# A nanobody against ribosomal silencing factor RsfS

How do you cover a protein surface where large oily side chains sit among charged groups and loop backbone? Burying the oily parts is favourable, but any polar group that loses its water needs a new partner. That is the problem posed by our target, ribosomal silencing factor RsfS from Spirochaetota.

Here is the target: MSDAGTKQLVAEIARFITDHKGKDPVVIDVSEQAGWTDFFVVATVMSLGHLKGITRELWSFLKERNVEVFNRHKGVAGDGWELIDCGSIIIHLMSEELRDFYALEKLWHKGEKVDFLKVALEDKEPLV

And here is the starting binder, a nanobody of 112 residues: EVQLVESGGGLVQAGGSLRLSCVASGITISNVIMAWYRQPPGNERDWVATILADFTFYADSVKGRFTVSRDNAKNTLYLQMNSLEPEDTATYYCWDNLNNIWGQGTLVTVSS

The two are predicted to dock like this:
């Protein structure tokens, strides 16, 4: 089970994406199936320009919170998909077409969707 | 019926290399999440590497030494293991996320 600090952070990320016009963000707790991460965040972007803009803003958001972004991955899934690896959180910003094709939120047999709006009202760990 | 068959394991000296293969049948691997896990003798199964579309992810203990890849035409997942260490000794399993199916495993023994 993922810890409360990570669950709080993933909720903040999902809200940030919503605030920057990312569509239909979904947070999936994959910690019981995946050995390599705890959460997927999946959201739809409307254009390559939107993708690039949201990605740039998200990098700044993560930097301000001292969240490490890893370069554990190699390759790019093509235009319209940006992956940001925060270790226990993997962020996927995808065009509608790619999101529909890969259907990441449907690949996790034991994954649970997280009501990220509710998580922010429950607990917060002090940020350092 | 989905089946995954690993091969390529064996005995190798420390510093050596092996390439593991996982041939899939009953599923097309190009659009699913596939992974390698390993189970050291007397221990729990540990994650090694994941491939998702063209993205690959690695456990810290193997980063820089192991490479996961796939050949969609052969419906085969690979794990290239370089600079092997005795701590890499384990039975290696491939895993299909969509169906939660595991292969039978292939044993890798790394001697000092």
């Amino acid at each position: 089970m993922s810890d409360a600090g990570t669950k709080q952070l993933v909720a903040e990320i999902a809200r940030f994406i919503t605030d920057h016009k990312g569509k239909d963000p979904v947070v999936i707790d994959v910690s019981e199936q995946a050995g390599w991460t705890d959460f997927f965040v999946v959201a739809t972007v409307m254009s390559l320009g939107h993708l690039k803009g949201i990605t740039r803003e998200l990098w700044s958001f993560l930097k301000e919170r001292n969240v490490e972004v890893f370069n554990r991955h190699k390759g790019v899934a093509g235009d319209g998909w940006e992956l940001i690896d925060c270790g226990s959180i993997i962020i996927h910003l995808m065009s509608e077409e790619l999101r529909d094709f890969y259907a990441l939120e449907k690949l996790w047999h034991k994954g649970e969707k997280v009501d990220f709006l509710k998580v922010a009202l429950e607990d917060k760990e002090p940020l350092v | 019926e989905v089946q995954l068959v690993e091969s390529g394991g064996g005995l190798v000296q420390a510093g050596g290399s092996l390439r593991l293969s996982c041939v899939a049948s009953g599923i097309t691997i190009s659009n699913v999440i596939m992974a390698w896990y390993r189970q050291p003798p007397g221990n729990e199964r540990d994650w090694v590497a994941t491939i998702l579309a063209d993205f690959t992810f690695y456990a810290d203990s193997v980063k820089g030494r192991f490479t996961v890849s796939r050949d969609n035409a052969k419906n085969t997942l690979y794990l290239q293991m370089n600079s092997l260490e005795p701590e890499d000794t384990a039975t290696y399993y491939c895993w299909d996320n969509l169906n939660n199916i595991w292969g039978q495993g292939t044993l890798v023994t790394v001697s000092s």

Numbering runs sequentially along each chain and follows no antibody scheme. Every structure and effect here is computed, and none has been confirmed by experiment. We compare each mutant with the parent sequence, meaning the best design up to that point.

## The CDR2 loop

We begin with L52F and F55Y. Introducing them is predicted to lower binding to the target. In the parent, binder Leu52 rests on target Trp81, while binder Phe55 lies against the target's His73, Gly75, Val76, Ala77, Trp81 and Leu83. The mutant has no reliable pose. Both side chains grow, so crowding is plausible, but we cannot single out either.

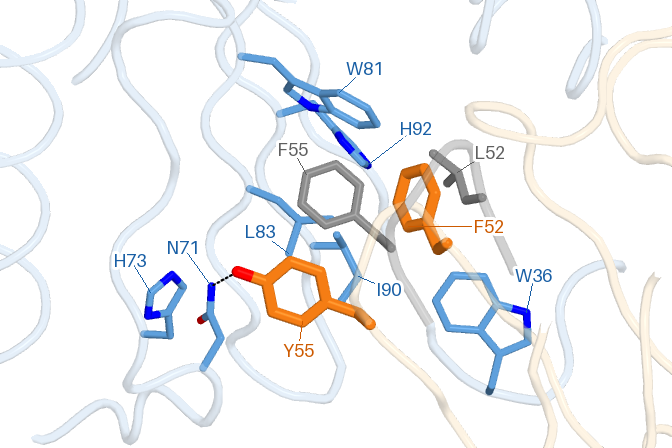
F55Y and L52F near target Trp36, His73, Trp81 and Leu83, with old side chains gray, new ones orange and target residues blue. Each close-up shows one of several predicted models, with close polar atoms joined by dashes; a bond that most other predictions lack is treated as absent in the text.

With F57Y and Y58L in place, predicted binding falls. Binder Phe57 starts out against target Trp36, His73 and Leu83, whereas binder Tyr58 only grazes target Arg72. The mutant cannot be placed with confidence, so the cause stays open.

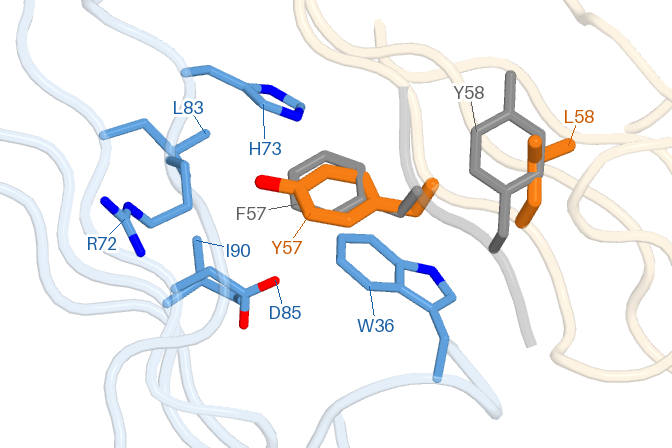
F57Y and Y58L near target Trp36, Arg72, His73 and Leu83.

Relative to the parent sequence, A53R with F57H weakens the modelled association. The binder's small Ala53 sits against target Trp81 and Tyr102, where arginine may not fit, and histidine makes binder position 57 more polar. Without a dependable pose, both remain suspects.

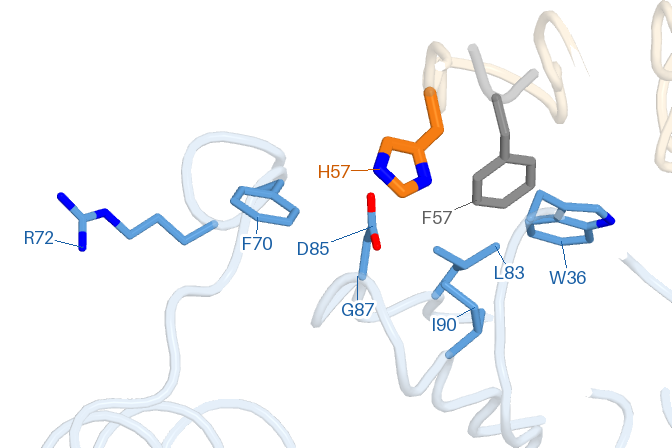
F57H near target Trp36, Leu83 and Asp85.

In terms of predicted binding, L52I is neither a gain nor a loss. The binder's leucine touches target Trp81, while isoleucine touches target Trp36 and Phe40. This looks like an even trade between aromatic neighbours, and we keep the parent.

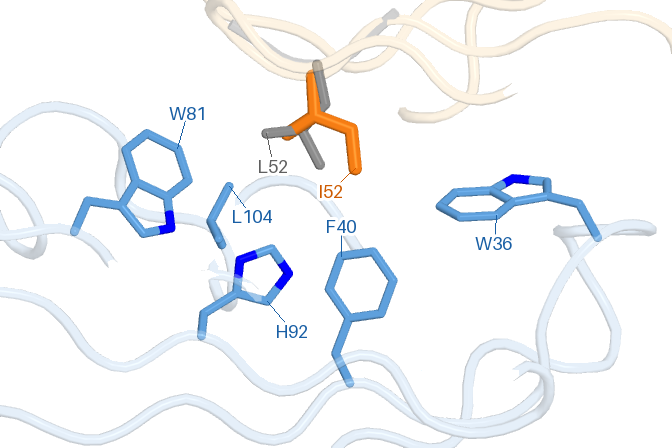
L52I among target Trp36, Phe40 and Trp81.

Introducing F57L alone is expected to lower binding. The binder gives up the ring that meets target Trp36, His73 and Leu83, and no convincing pose emerges. Being hydrophobic is apparently not enough at this position.

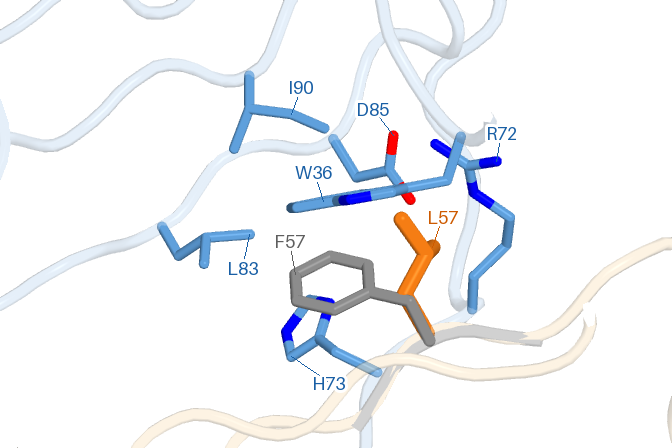
F57L laid onto the parent's pose, near target Trp36, His73 and Leu83.

## CDR2 and its neighbouring loops

With Y58Q and L98T in place, computed binding stays about level. Binder position 58 still just brushes target Arg72. In CDR3, Leu98 makes a backbone hydrogen bond to target His109, while its threonine replacement leans on target Leu107 instead. The pair is tolerated, but we do not carry it forward.

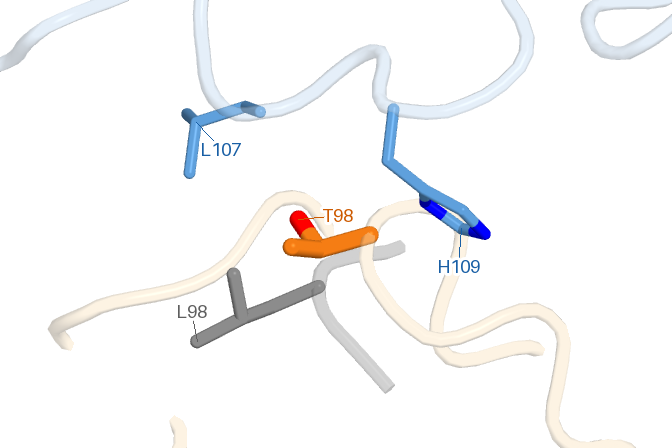
L98T beside target Leu107 and His109.

Compared with the parent, F55N with N97M weakens the predicted association. The binder loses the ring lying between the target's Val76 loop and Leu83, along with the asparagine that meets target Leu107 and Trp108. Losing so broad a ring could be costly, but the mutations come together and the new pose is uncertain.

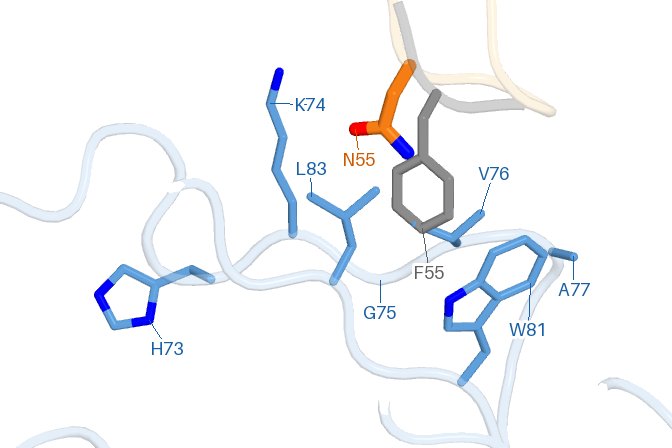
F55N near target His73, Val76, Trp81 and Leu83.

For predicted binding, N31L with F57L is a step backward. In the parent, Asn31 of CDR1 touches target Phe101. Leucine might seem a natural partner for that ring, but it does not rescue F57L, which is already unfavourable alone. Again there is no trustworthy pose.

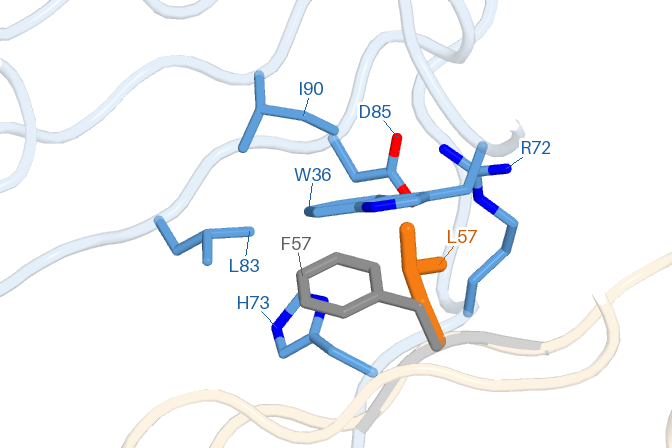
F57L superimposed on the parent's pose, near target Trp36, His73 and Leu83.

Introducing T50K is predicted to reduce binding. Binder Thr50 sits against target Trp36, and the mutant has no well-defined placement. A long, charged side chain probably suits this spot less well than a compact one.

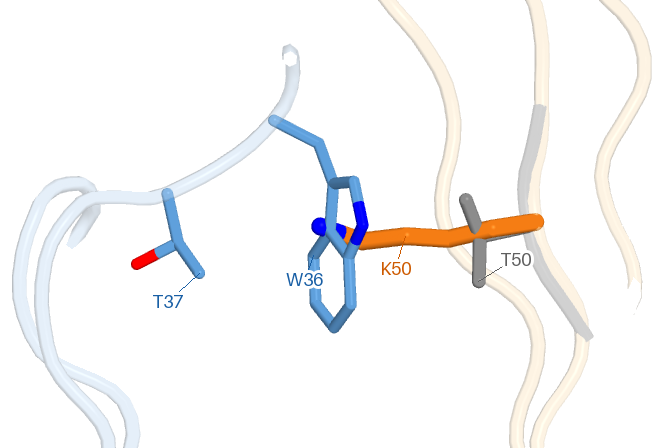
T50K laid onto the parent's pose, beside target Trp36 and Thr37.

With D54L and F55Y in place, modelled binding falls. Binder Asp54 only skims target Lys74, Gly75 and Val76, and the mutant yields no reliable contacts. This is another loss involving tyrosine at binder position 55, so its hydroxyl may be unwelcome, although neither mutant isolates it.

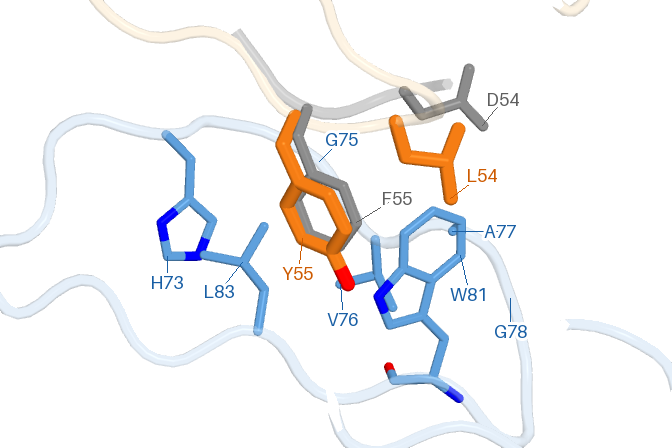
F55Y and D54L laid onto the parent's pose, near target Gly75, Val76 and Trp81.

Relative to the parent, D54N with F57K strengthens the predicted association. Binder Lys57 keeps the contact with target Trp36 and forms a salt bridge with target Asp85. Binder Asn54 merely brushes target Val76. Nearby, binder Leu52 gains target Leu104, and binder Phe55 trades the target's His73, Ala77 and Trp81 for Asp85.

Why might lysine work where leucine does not? Its carbon chain can lie along a ring while its charged tip reaches a carboxylate. That is the likely explanation, though D54N may contribute. Both mutations enter the parent sequence.

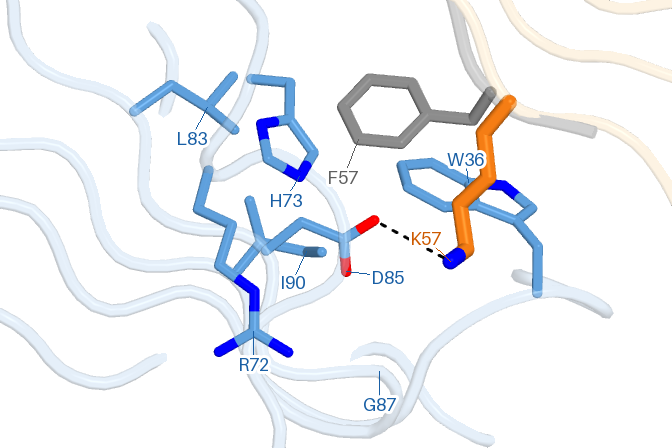
F57K near target Trp36, Leu83 and Asp85.

## Around the target's Trp81 and Leu107

In terms of predicted binding, V32M is a large step backward. Binder Val32 hardly touches target Leu107, yet the mutant cannot be placed reliably. The contacts do not explain so large a loss. Perhaps valine helps to shape CDR1.

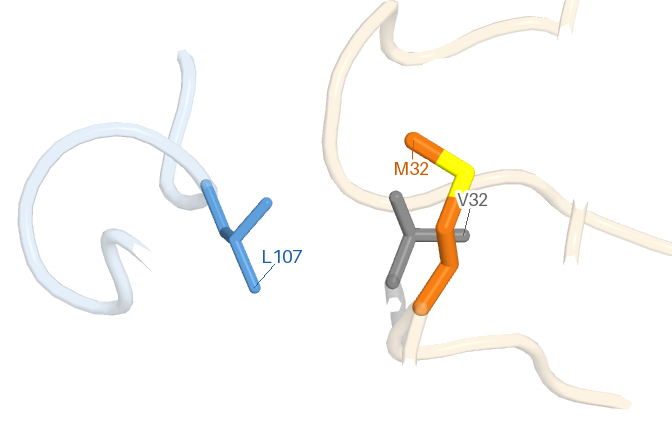
V32M laid onto the parent's pose, beside target Leu107.

Introducing L52I with N99D is predicted to raise binding. Binder Ile52 keeps target Trp81 but gives up leucine's contacts with Tyr102 and Leu104. Binder Asp99 just reaches target His109, where asparagine has no steady partner. Elsewhere, binder Ile33 leaves target Leu107, and the framework's Tyr37 gains a hydrogen bond to the backbone of target Ala34.

Remember that L52I alone is neutral in the starting design. The gain could therefore come from Asp99, from the pairing, or from isoleucine in its new surroundings. We carry both mutations forward.

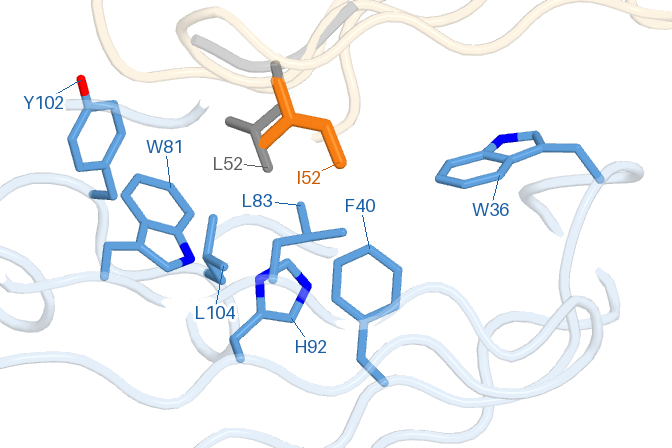
L52I among target Trp81, Tyr102 and Leu104.

With I52M in place, computed binding falls sharply. The binder's isoleucine rests on target Trp81, while the methionine mutant finds no dependable pose. Methionine is also hydrophobic, but it is unbranched and flexible, which suggests that shape matters here.

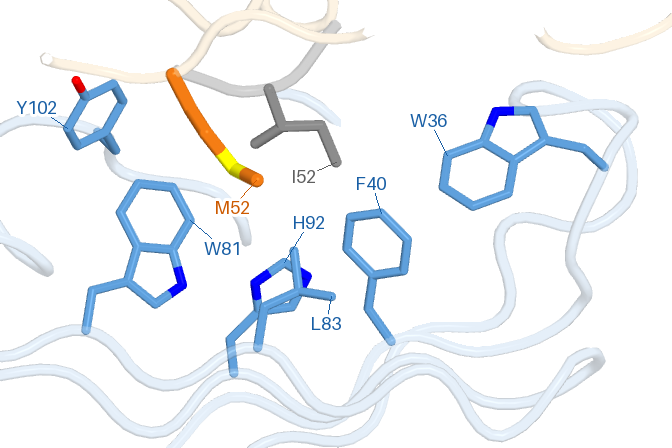
I52M among target Trp81, Leu83 and His92.

## CDR3 and the surrounding hydrophobic contacts

Relative to the parent, N97R with L98V greatly weakens the modelled association. Binder Asn97 lies against target Leu107 and Trp108 and hydrogen bonds to the Leu107 backbone. Binder Leu98 also touches Leu107 and makes its backbone bond to target His109. A charge among these oily groups may be costly, but with no secure pose we cannot separate that from the valine's effect.

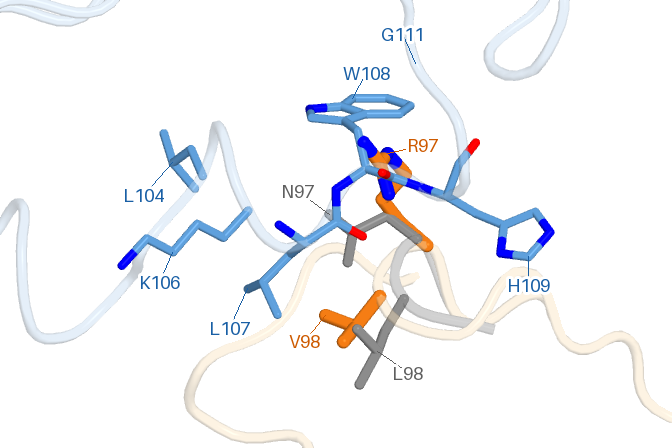
N97R and L98V laid onto the parent's pose, near target Leu107, Trp108 and His109.

For predicted binding, A53P with N97M is a step backward. Binder Pro53 keeps alanine's contacts with target Trp81 and Tyr102. Binder Met97 loses the hydrogen bond and target Trp108, but keeps Leu107 and reaches target Val30 and Ala34, while binder Trp95 picks up target Gln33.

Meanwhile, binder Asn31 loses a hydrogen bond to the backbone of target Phe101, binder Ile33 leaves target Trp108, and binder Phe55 leaves target Val76. The losses may outweigh the new packing, or proline may strain CDR2.

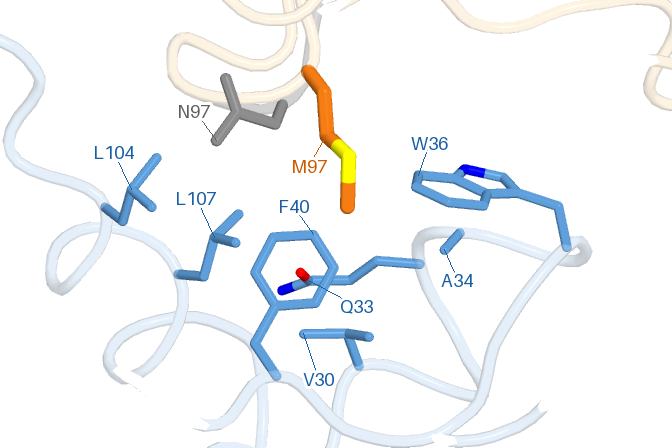
N97M near target Val30, Ala34 and Leu107.

Introducing V32W is expected to lower binding. The new ring reaches target Tyr102, and binder Ile52 gains target Leu83. However, binder Asn31 loses both its packing and its hydrogen bond with target Phe101, and binder Ile33 loses target Trp108. As with methionine, replacing this valine may unsettle CDR1, with the ring's new contact perhaps softening the loss.

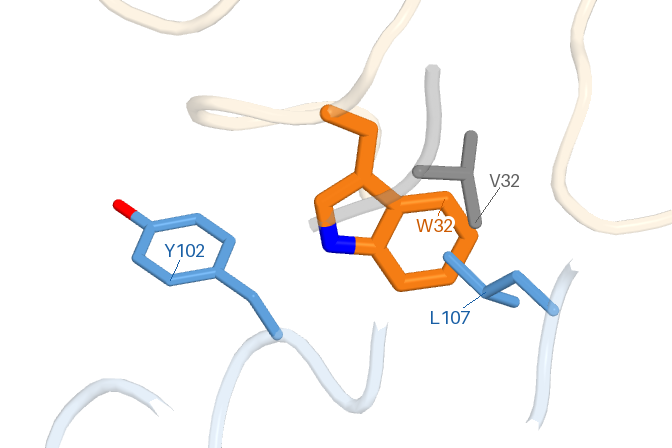
V32W beside target Tyr102 and Leu107.

With N97W in place, predicted binding rises. Binder Trp97 gives up asparagine's hydrogen bond and its contact with target Trp108, and spreads across target Val30, Ala34, Phe40 and Leu107. Binder Val32 gains target Tyr102, and binder Ile52 gains target Leu83 and His92, although binder Asn31 lets go of target Phe101 and Tyr102.

This mutation stands alone, so it earns the credit. A broad, rigid ring probably buries enough hydrophobic surface to repay the lost hydrogen bonds. Trp97 joins the parent sequence.

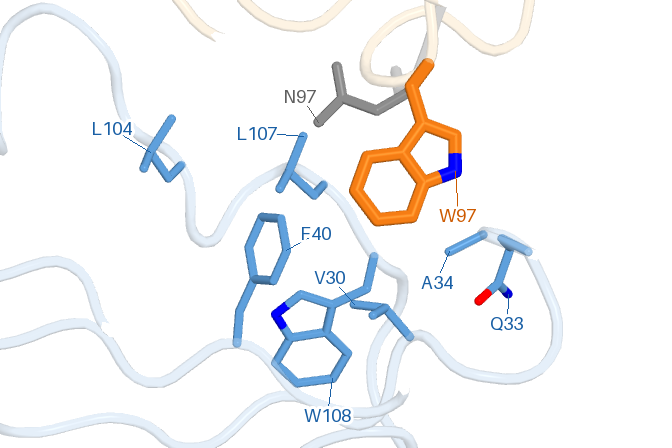
N97W among target Val30, Ala34, Phe40 and Leu107.

Relative to that parent, I52V greatly weakens the predicted association. Valine is one carbon smaller, and it keeps target Trp81 and Leu83 but no longer reaches His92. Binder Val32 and Trp95 lose target Tyr102 and Gln33 respectively, while binder Asn31 and Ala53 gain target Phe101 and Ala77. A small gap may be shifting the whole fit, though the contacts only partly explain the size of the loss. We keep isoleucine.

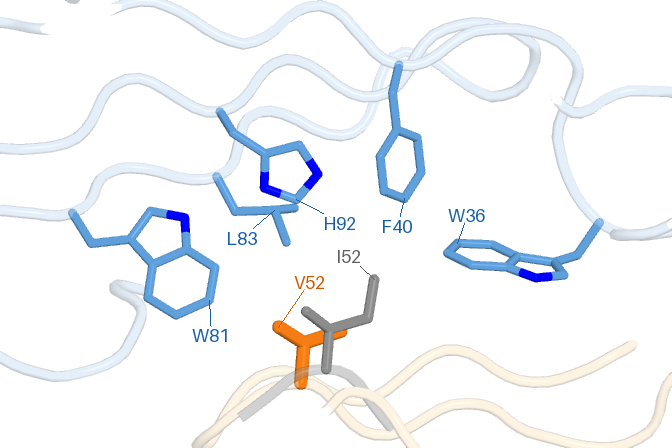
I52V among target Trp81, Leu83 and His92.

## The interface as a whole

The best design overall carries L52I, D54N, F57K, N97W and N99D. It is predicted to bind far better than the starting nanobody, and its modelled interface is moderately confident.

Here is its sequence: EVQLVESGGGLVQAGGSLRLSCVASGITISNVIMAWYRQPPGNERDWVATIIANFTKYADSVKGRFTVSRDNAKNTLYLQMNSLEPEDTATYYCWDWLDNIWGQGTLVTVSS

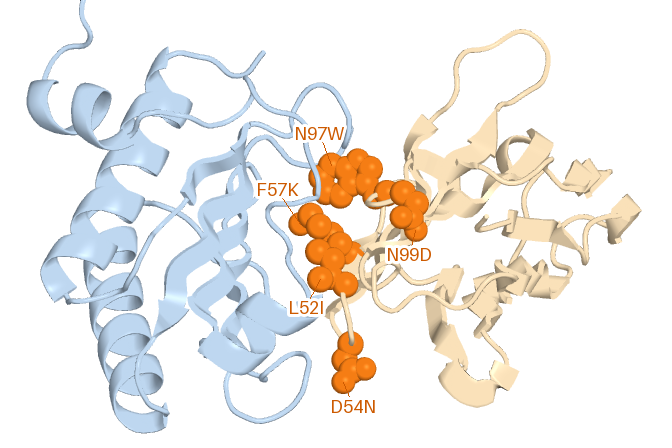
The whole final complex, with the target pale blue, the binder pale orange and side chains that differ from the start as orange spheres.

So what does this target want? The predictions favor closely fitted hydrophobic side chains, with charge placed where it has a partner. At binder position 97, that means tryptophan covering target Val30, Ala34, Phe40 and Leu107. At 52, it means isoleucine against target Trp81, Leu83 and His92. At 57, it means lysine lying on target Trp36 and pairing with Asp85.

Around these, the favored binder keeps Phe55 on target Asn71, Leu83 and Asp85, a compact Thr50 on target Trp36, a small Ala53 on target Val76 and Trp81, and Val32 on target Trp81 and Tyr102. Binder Tyr37 and Asn54 hydrogen bond to the target backbone at Ala34 and Val76, although the separate worth of Asn54, like that of Asp99, is untested.

The predictions argue against methionine or valine at binder position 52, methionine or tryptophan at 32, lysine at 50 and leucine at 57. More tentatively, because those mutations come only in pairs, they discourage replacing Phe55 or Ala53, or putting arginine at 97. Throughout, they favor side chains whose length and shape fit the site over ones that are merely oily.